The target is a bacterial DUF4143 domain-containing protein, of which this sequence may be just one domain: MDYASAEIDLILEFHGNEKWAIEIKHSSSPKISKGFYIASADIKPHQMFVVYSGSDQFSMGNDIKAISLMGLMHKIIEMDKD

The binder is an antibody Fv with heavy (HC) and light (LC) variable domains, starting as: VH: EVQLQESGPSLVKPSQTLSLTCSVTGDSITLEDWSWIRKFPGNKLEYMGYIDSDGGTTYHPSLKSRISITRDTSKNQYYLQLNSVTTEDTATYYCASYDTDVWGAGTTVTVSS VL: DIVLTQSPATLSVTPGDSVSLSCRASQSVDKQLHWYQQKSHESPRLLIKYASIRDSGIPSRFSGSGSGTDFTLSINSVETEDFGMYFCQQSYDDPDTFGGGTKLEIK

Predicted structure:
């Protein structure tokens, strides 16, 4: 009996121990993987994002945000300016 | 464009194993997670389980003792096996992407003597 | 299992009417509530994801609202092509579950 893998595609670390957990999806209609939830419970990131192929940013619940790659890059740039 | 197509028997006898194939075109099955969902007579839908991009599986607890979802990456197919079927397993079976934005056409399986 | 209760079971309307379909969860599912349409002899079609976000290609007459336990699918000015079954689904907790459906039929 196998369970879904518990892993995060990308973890970004910023100054002040700020961590972002990122799941990468090919879909324009992303759904949060159960493995992402499990791994995030251990890591306790400050921000959680699902990078997907659509252009909108929206809340997926549980403080997880769907975002485009460009939208994520903008947020990373704004974080560095602090 | 991703397309999914179910195939397998339309009639299975009680106590036998139901085996279905989902053929995926337009995407590699190793890049996404893939689900099996069934619809009973009376329009009740049940999420049976899924296989993730790494081959890990998650199953509905009521089916856990008799369900298996597997894949063959070289054929770009994934499979449902449901053991020890009863007439209560009569349903239309769908394969679908985990995100449930793409569904196959469905295949109706009747479990009867 | 999280139980999703849809009401009403059947809505009989005339094309051009506006309608609302209810889905209530037995516990909070936050925004992880999705709406599907299924017409006769077709597979389900995703309409609304994460309570309020229309899937690509879905007409603007469809909209969703809600969070937590109470959710609504609204259809502004029903068209003849909209008749069929509507299901909600939660993806908040395993196992994913579906509501029992609402049948939208012509009066």
């Amino acid at each position: 009996m196998d369970y879904a893998s518990a892993e995060i595609d990308l973890i970004l670390e910023f100054h002040g121990n700020e961590k972002w957990a990122i799941e990468i999806k090919h879909s324009s209609s992303p759904k949060i993987s159960k493995g992402f939830y499990i791994a995030s419970a251990d890591i306790k990131p400050h921000q959680m994002f699902v990078v997907y192929s659509g252009s909108d940013q929206f809340s997926m619940g549980n403080d997880i945000k769907a975002i485009s790659l460009m939208g994520l890059m903008h947020k990373i740039i704004e974080m560095d300016k602090d | 464009e991703v397309q999914l197509q179910e195939s397998g028997p339309s009639l299975v006898k009680p106590s036998q194993t139901l085996s279905l194939t989902c053929s995926v075109t337009g995407d590699s099955i190793t890049l996404e997670d893939w689900s099996w969902i069934r619809k009973f007579p009376g329009n009740k839908l049940e999420y049976m389980g899924y296989i993730d991009s790494d081959g890990g599986t998650t199953y509905h607890p009521s089916l856990k003792s008799r369900i298996s979802i597997t894949r063959d990456t070289s054929k770009n197919q994934y499979y449902l096996q449901l053991n020890s079927v009863t007439t209560e397993d009569t349903a239309t079976y769908y394969c679908a992407s985990y995100d449930t934005d793409v569904w196959g056409a469905g295949t109706t399986v009747t479990v009867s003597s | 299992d999280i139980v999703l209760t849809q009401s009403p079971a059947t809505l009989s309307v005339t094309p051009g009417d506006s309608v609302s379909l209810s889905c209530r969860a037995s516990q909070s599912v936050d925004k992880q509530l999705h709406w599907y349409q299924q017409k006769s002899h077709e597979s389900p079609r995703l309409l609304i994801k994460y309570a309020s976000i229309r899937d690509s290609g879905i007409p603007s007459r469809f909209s969703g609202s809600g969070s937590g336990t109470d959710f609504t699918l609204s259809i502004n000015s029903v068209e003849t092509e909209d008749f069929g079954m509507y299901f909600c689904q939660q993806s908040y907790d395993d196992p994913d579950t579906f509501g029992g459906g609402t049948k939208l039929e012509i009066k």

The site comprises a loop from His26 to Ile32, flanked by Lys25 and the helical Lys34, and a strand from Phe58 to Gly61 leading into Asn62. Binder residues carry HC or LC, and all others belong to the target. Numbering is sequential along each chain. Structures and binding effects here are model predictions, so experiments might disagree. Each design is built on and compared with the baseline, the best design so far.

Q: HC Thr58 grazes Asp2 and Ala4, and LC Asp55 hydrogen-bonds to Ser29. True or false: HC p.Thr58Lys with LC p.Asp55Leu is predicted to bind less tightly than the baseline.

A: True, predicted binding weakens, and no reliable pose emerges. Leucine cannot hydrogen-bond to the serine, a plausible cause, though the new lysine may contribute.

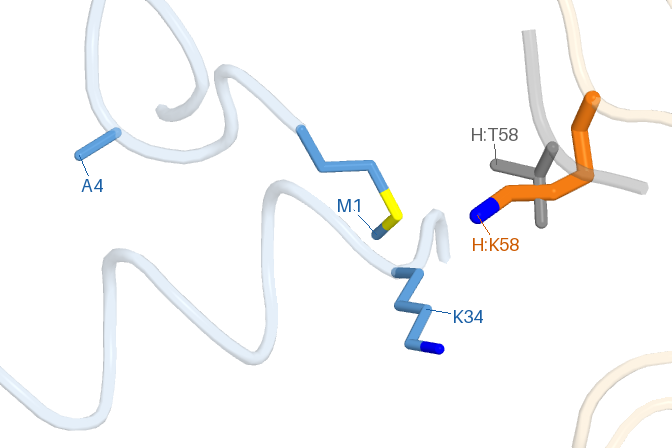
HC p.Thr58Lys near Met1, Ala4 and Lys34, with the old side chain gray, the new one orange and target residues blue. In every panel, a dashed line is a polar contact in that particular model; some don't hold up in repeat predictions, and the text doesn't count them.

Q: HC Thr57 skims Asp2, Tyr3 and Ala4, while LC Asp93 skims Lys34. Should HC p.Thr57Asp with LC p.Asp93Asn go into affinity maturation?

A: Optional; modelled binding seems unaffected. Neither new residue keeps a steady contact, suggesting that both positions are peripheral.

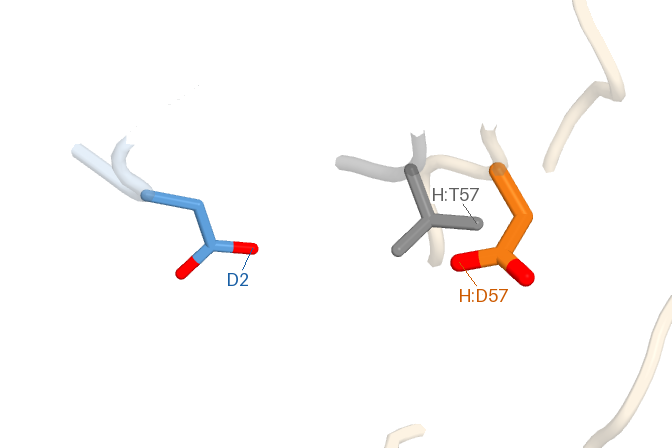
HC p.Thr57Asp beside Asp2.

Q: HC Glu32 rests against His26. LC Tyr50 lies on Phe58 and Met60 and hydrogen-bonds to the Pro30 backbone. What does HC p.Glu32Asp with LC p.Tyr50Arg do to affinity?

A: It lowers predicted affinity and leaves the pose uncertain. Charged arginine may suit the hydrophobic patch poorly, and the shorter aspartate may fall short of His26.

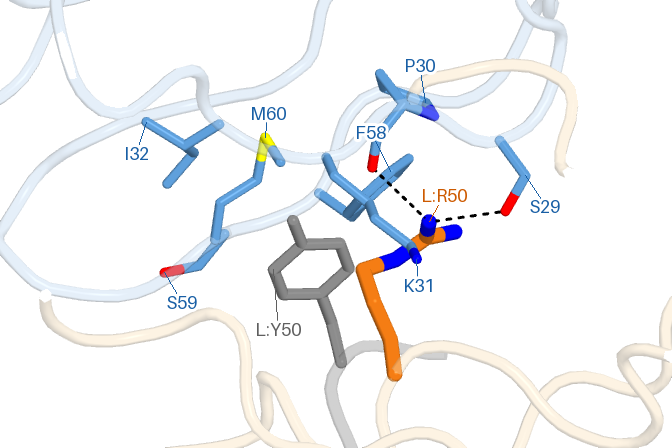
LC p.Tyr50Arg with Pro30, Phe58 and Met60.

Q: HC Asp52 hydrogen-bonds to the Ser5 backbone, and LC Tyr92 brushes Lys34 and Asn62. True or false: HC p.Asp52Gly with LC p.Tyr92Arg is expected to bind less tightly.

A: False; computed binding is roughly equal. The glycine loses contact, the arginine leans on Tyr37, and LC Ser91 loses its backbone bond to Lys34. The Ser5 bond looks dispensable, or else its loss is offset.

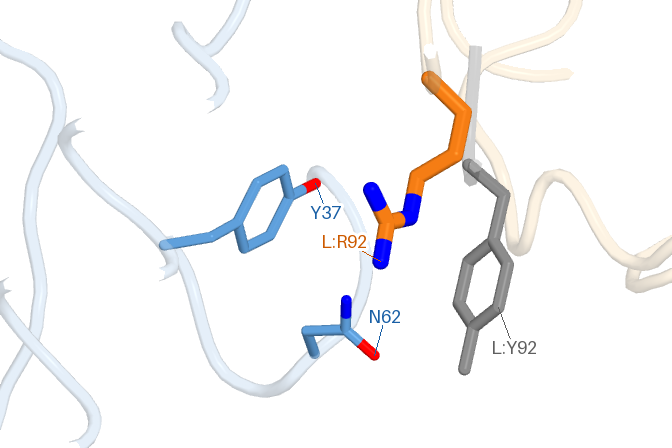
LC p.Tyr92Arg near Tyr37 and Asn62.

Q: LC Lys31 lightly meets Ser59, Met60 and Gly61, beside the patch that LC Tyr50 covers. Should LC p.Lys31Pro/p.Tyr50Trp go into affinity maturation?

A: No; it seems to undermine modelled binding, and no dependable pose results. Proline may distort CDR-L1, or tryptophan may be too bulky for the patch.

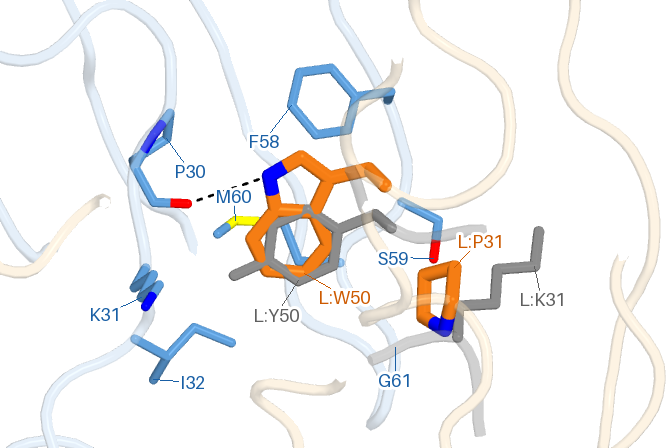
LC p.Lys31Pro/p.Tyr50Trp with Pro30 and the strand from Phe58 to Gly61.

Q: HC Leu31 sits against His26, and LC Lys31 skims the strand. What does HC p.Leu31Lys with LC p.Lys31Glu do to affinity?

A: Nothing meaningful; predicted affinity holds steady. The lysine only grazes His26, and the glutamate only grazes Ser59 and Gly61. The sign of the charge facing this uncharged stretch seems to matter little.

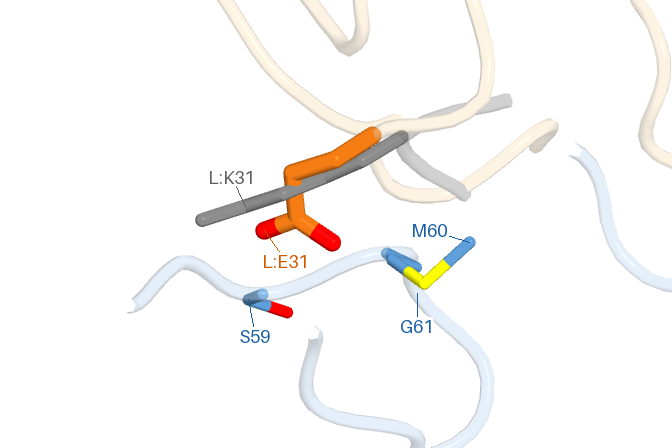
LC p.Lys31Glu facing Ser59, Met60 and Gly61.

Q: HC Leu31 contacts His26, while HC Asp33 just reaches Lys25 and Ser33. True or false: HC p.Leu31Met/p.Asp33Trp is predicted to bind less tightly.

A: False; expected binding is about level. Methionine takes over at His26 and tryptophan settles against Ser33. A small polar serine probably offers the large ring little reward.

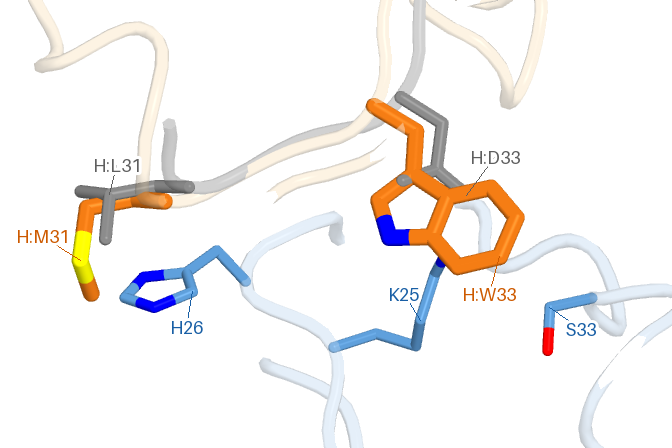
HC p.Leu31Met/p.Asp33Trp near Lys25, His26 and Ser33.

Q: LC Asp30 lies against Gly61 and hydrogen-bonds to the Asn62 backbone, while LC Gln32 hydrogen-bonds to Tyr37. Should LC p.Asp30Tyr/p.Gln32His go into affinity maturation?

A: No; computed binding suffers, and the pose becomes unclear. Two rings may crowd out these hydrogen bonds, though neither substitution can be blamed alone.

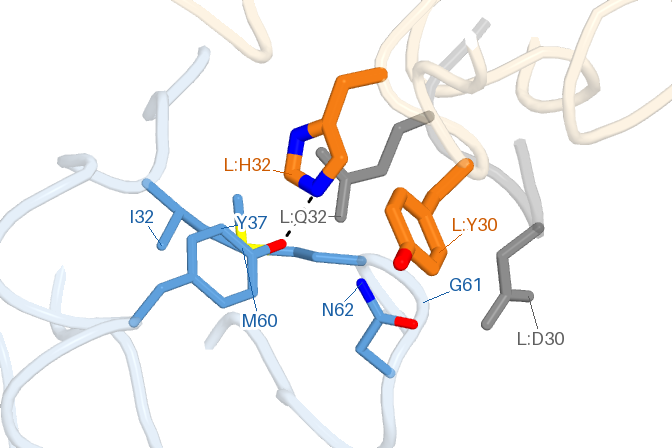
LC p.Asp30Tyr/p.Gln32His with Tyr37, Gly61 and Asn62.

Q: HC Tyr98, in CDR-H3, contacts Lys31 and Ser33, bonding to Lys31 through its own backbone and also to the Ile32 backbone. LC Tyr50 bonds to Pro30 and covers Phe58 and Met60. What does HC p.Tyr98Trp with LC p.Tyr50Phe do to affinity?

A: Little; modelled affinity stays put. Tryptophan keeps the Lys31 bond and spreads from Lys31 to Ser33. Phenylalanine gives up the Pro30 bond but nestles against Pro30, Phe58 and Met60, so the ring probably matters more than the hydroxyl.

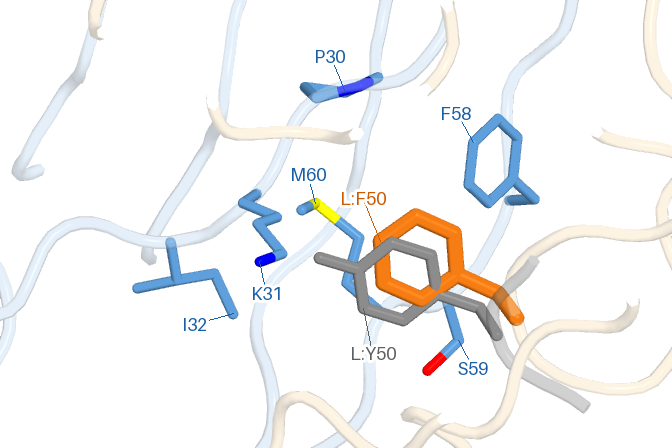
LC p.Tyr50Phe against Pro30, Phe58 and Met60.

Q: LC Lys31 makes only glancing contact from Ser59 to Gly61, and LC Ile53, in CDR-L2, rests on Phe58. True or false: LC p.Lys31Leu/p.Ile53Val is predicted to bind less tightly.

A: False; it is predicted to bind more tightly and becomes the baseline. Leucine fits against Ser59 and Gly61, while valine retains Phe58. A nonpolar side chain may cover this strand better than lysine or glutamate, although valine could share the credit.

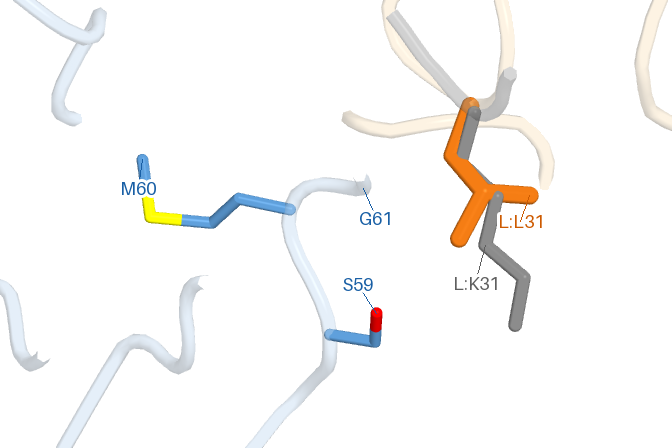
LC p.Lys31Leu along Ser59, Met60 and Gly61.

Q: LC Asp93 and LC Asp94, in CDR-L3, both brush Lys34 in this baseline. Should LC p.Asp93Trp/p.Asp94Asn go into affinity maturation?

A: No; it seems to erode predicted binding. Tryptophan merely grazes Lys34, and asparagine loses contact. Removing two negative charges near a lysine may cost attraction, especially as LC Asp94 forms a salt bridge there in the starting design.

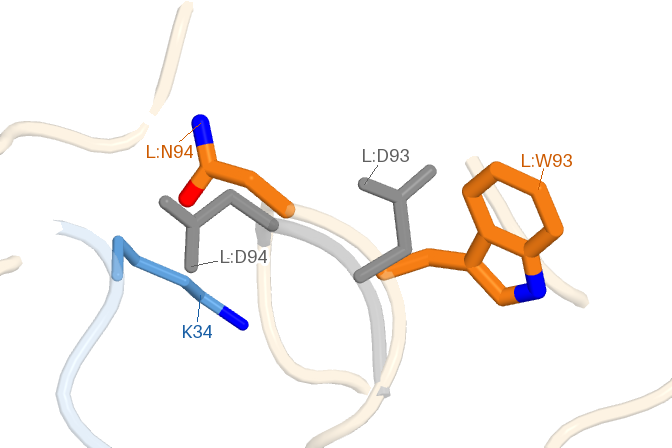
LC p.Asp93Trp/p.Asp94Asn near Lys34.

Q: HC Thr100 skims Lys31, and the backbone of LC Tyr92 now hydrogen-bonds to Lys34. What does HC p.Thr100Gly with LC p.Tyr92Gln do to affinity?

A: Computed affinity hardly moves. The glycine makes no lasting contact, and the glutamine bonds to Asn62. HC Asp33 gains a salt bridge to Lys25 while HC Asp99 loses contacts with Pro30 and Lys31, so gains and losses may cancel.

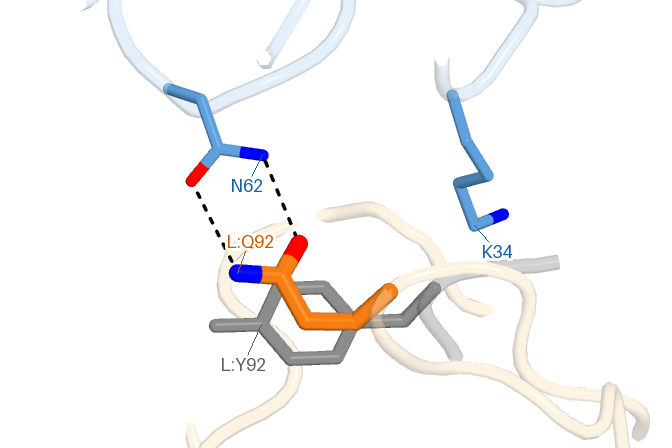
LC p.Tyr92Gln with Lys34 and Asn62.

Q: HC Glu32 lies against His26, and LC Gln32 now brushes Ile32, Met60 and Asn62. True or false: HC p.Glu32Gln with LC p.Gln32Phe is expected to bind less tightly.

A: True, modelled binding drops, with no trustworthy pose. Like histidine earlier, phenylalanine may fit badly in place of the flexible LC Gln32, but the lost HC charge could also matter.

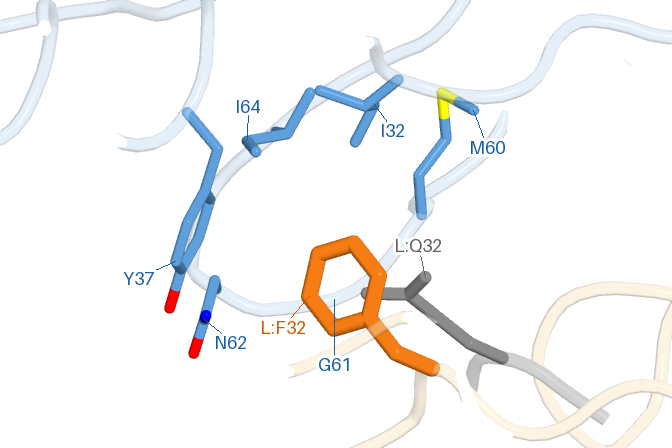
LC p.Gln32Phe among Ile32, Tyr37, Met60 and Asn62.

Q: HC Tyr98 contacts Lys31 and bonds to it through its own backbone. HC Asp99 salt-bridges Lys25, hydrogen-bonds to Ser27 and the Lys31 backbone, and touches Ser29 and Pro30. Should HC p.Tyr98Ala/p.Asp99Leu go into affinity maturation?

A: Yes; it seems to boost predicted binding, and it becomes the baseline. Both new residues rest against Lys31, and leucine also meets Ser29. HC Asp33 takes over the Lys25 salt bridge, HC Glu32 reaches Ser27, and HC Tyr50 reaches Lys31. Less bulk and less buried charge may let the loop seat better, despite the lost hydrogen bonds.

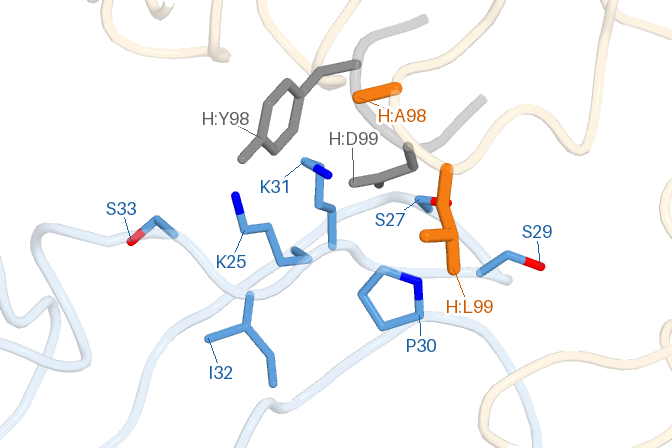
HC p.Tyr98Ala/p.Asp99Leu with Lys25, Ser27, Ser29 and Lys31.

Q: HC Glu32 contacts His26 and Ser27, while LC Ser91 grazes Lys31. What does HC p.Glu32Gln with LC p.Ser91Pro do to affinity?

A: It lowers predicted affinity sharply. Both new residues keep the old contacts, and HC Asp27 even gains a bond to His26, so contacts do not explain the drop. Proline may strain CDR-L3, or the glutamate's charge may matter.

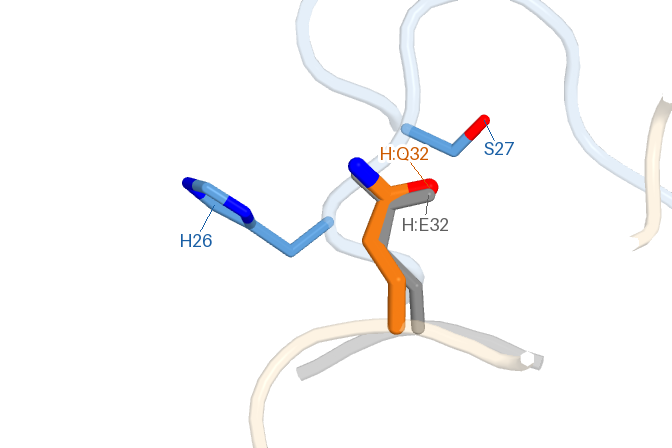
HC p.Glu32Gln beside His26 and Ser27.

Q: HC Thr100 now has no steady contact, and LC Tyr92 skims Lys34 and Asn62. True or false: HC p.Thr100Gly with LC p.Tyr92Phe is predicted to bind less tightly.

A: False; predicted binding tightens, and the design becomes the baseline. The glycine stays clear of the target, the phenylalanine only brushes Asn62, and HC Asp101 loses its bond to Ser29, so contacts offer no explanation. The same glycine brought no gain alongside LC p.Tyr92Gln, but that was on a different baseline, leaving the credit unsettled.

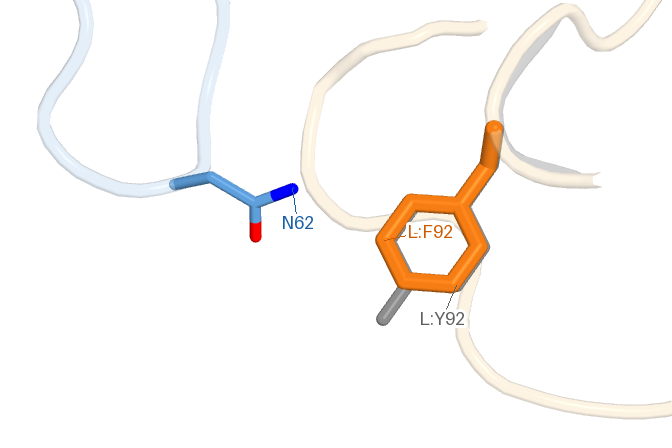
LC p.Tyr92Phe near Asn62.

That design is the best overall, carrying HC p.Tyr98Ala/p.Asp99Leu/p.Thr100Gly and LC p.Lys31Leu/p.Ile53Val/p.Tyr92Phe. It is predicted to bind far better than the start, with moderate confidence in its interface.

Its sequence is: VH: EVQLQESGPSLVKPSQTLSLTCSVTGDSITLEDWSWIRKFPGNKLEYMGYIDSDGGTTYHPSLKSRISITRDTSKNQYYLQLNSVTTEDTATYYCASALGDVWGAGTTVTVSS VL: DIVLTQSPATLSVTPGDSVSLSCRASQSVDLQLHWYQQKSHESPRLLIKYASVRDSGIPSRFSGSGSGTDFTLSINSVETEDFGMYFCQQSFDDPDTFGGGTKLEIK

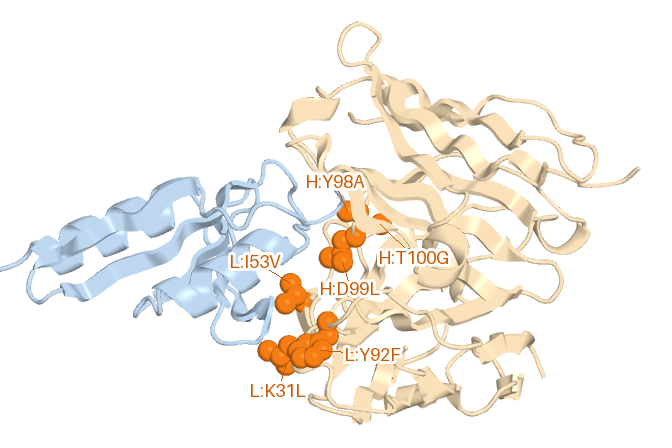
The final complex, with the target pale blue, the binder pale orange and side chains that differ from the start as orange spheres.

For this target, the predictions favor nonpolar contacts supported by well-placed polar groups. The strand from Phe58 to Gly61 suits tyrosine or phenylalanine at LC 50, with LC Leu31 and LC Val53 alongside. The loop around Ser29 and Lys31 suits the compact, nonpolar pair HC Ala98 and HC Leu99. Acidic residues meet the lysines: HC Asp33 at Lys25, LC Asp96 at Lys31 and LC Asp94 at Lys34. LC Lys49 and LC Asp55 hydrogen-bond to Ser29, and LC Asp30 to the Asn62 backbone.

The predictions argue for keeping HC Glu32 and LC Asp55 and the acidity near Lys34. They disfavor proline at LC 31 or LC 91, rings at LC 30 or LC 32, and arginine or tryptophan at LC 50. Every substitution comes with a partner, so each warning about a single position remains an inference.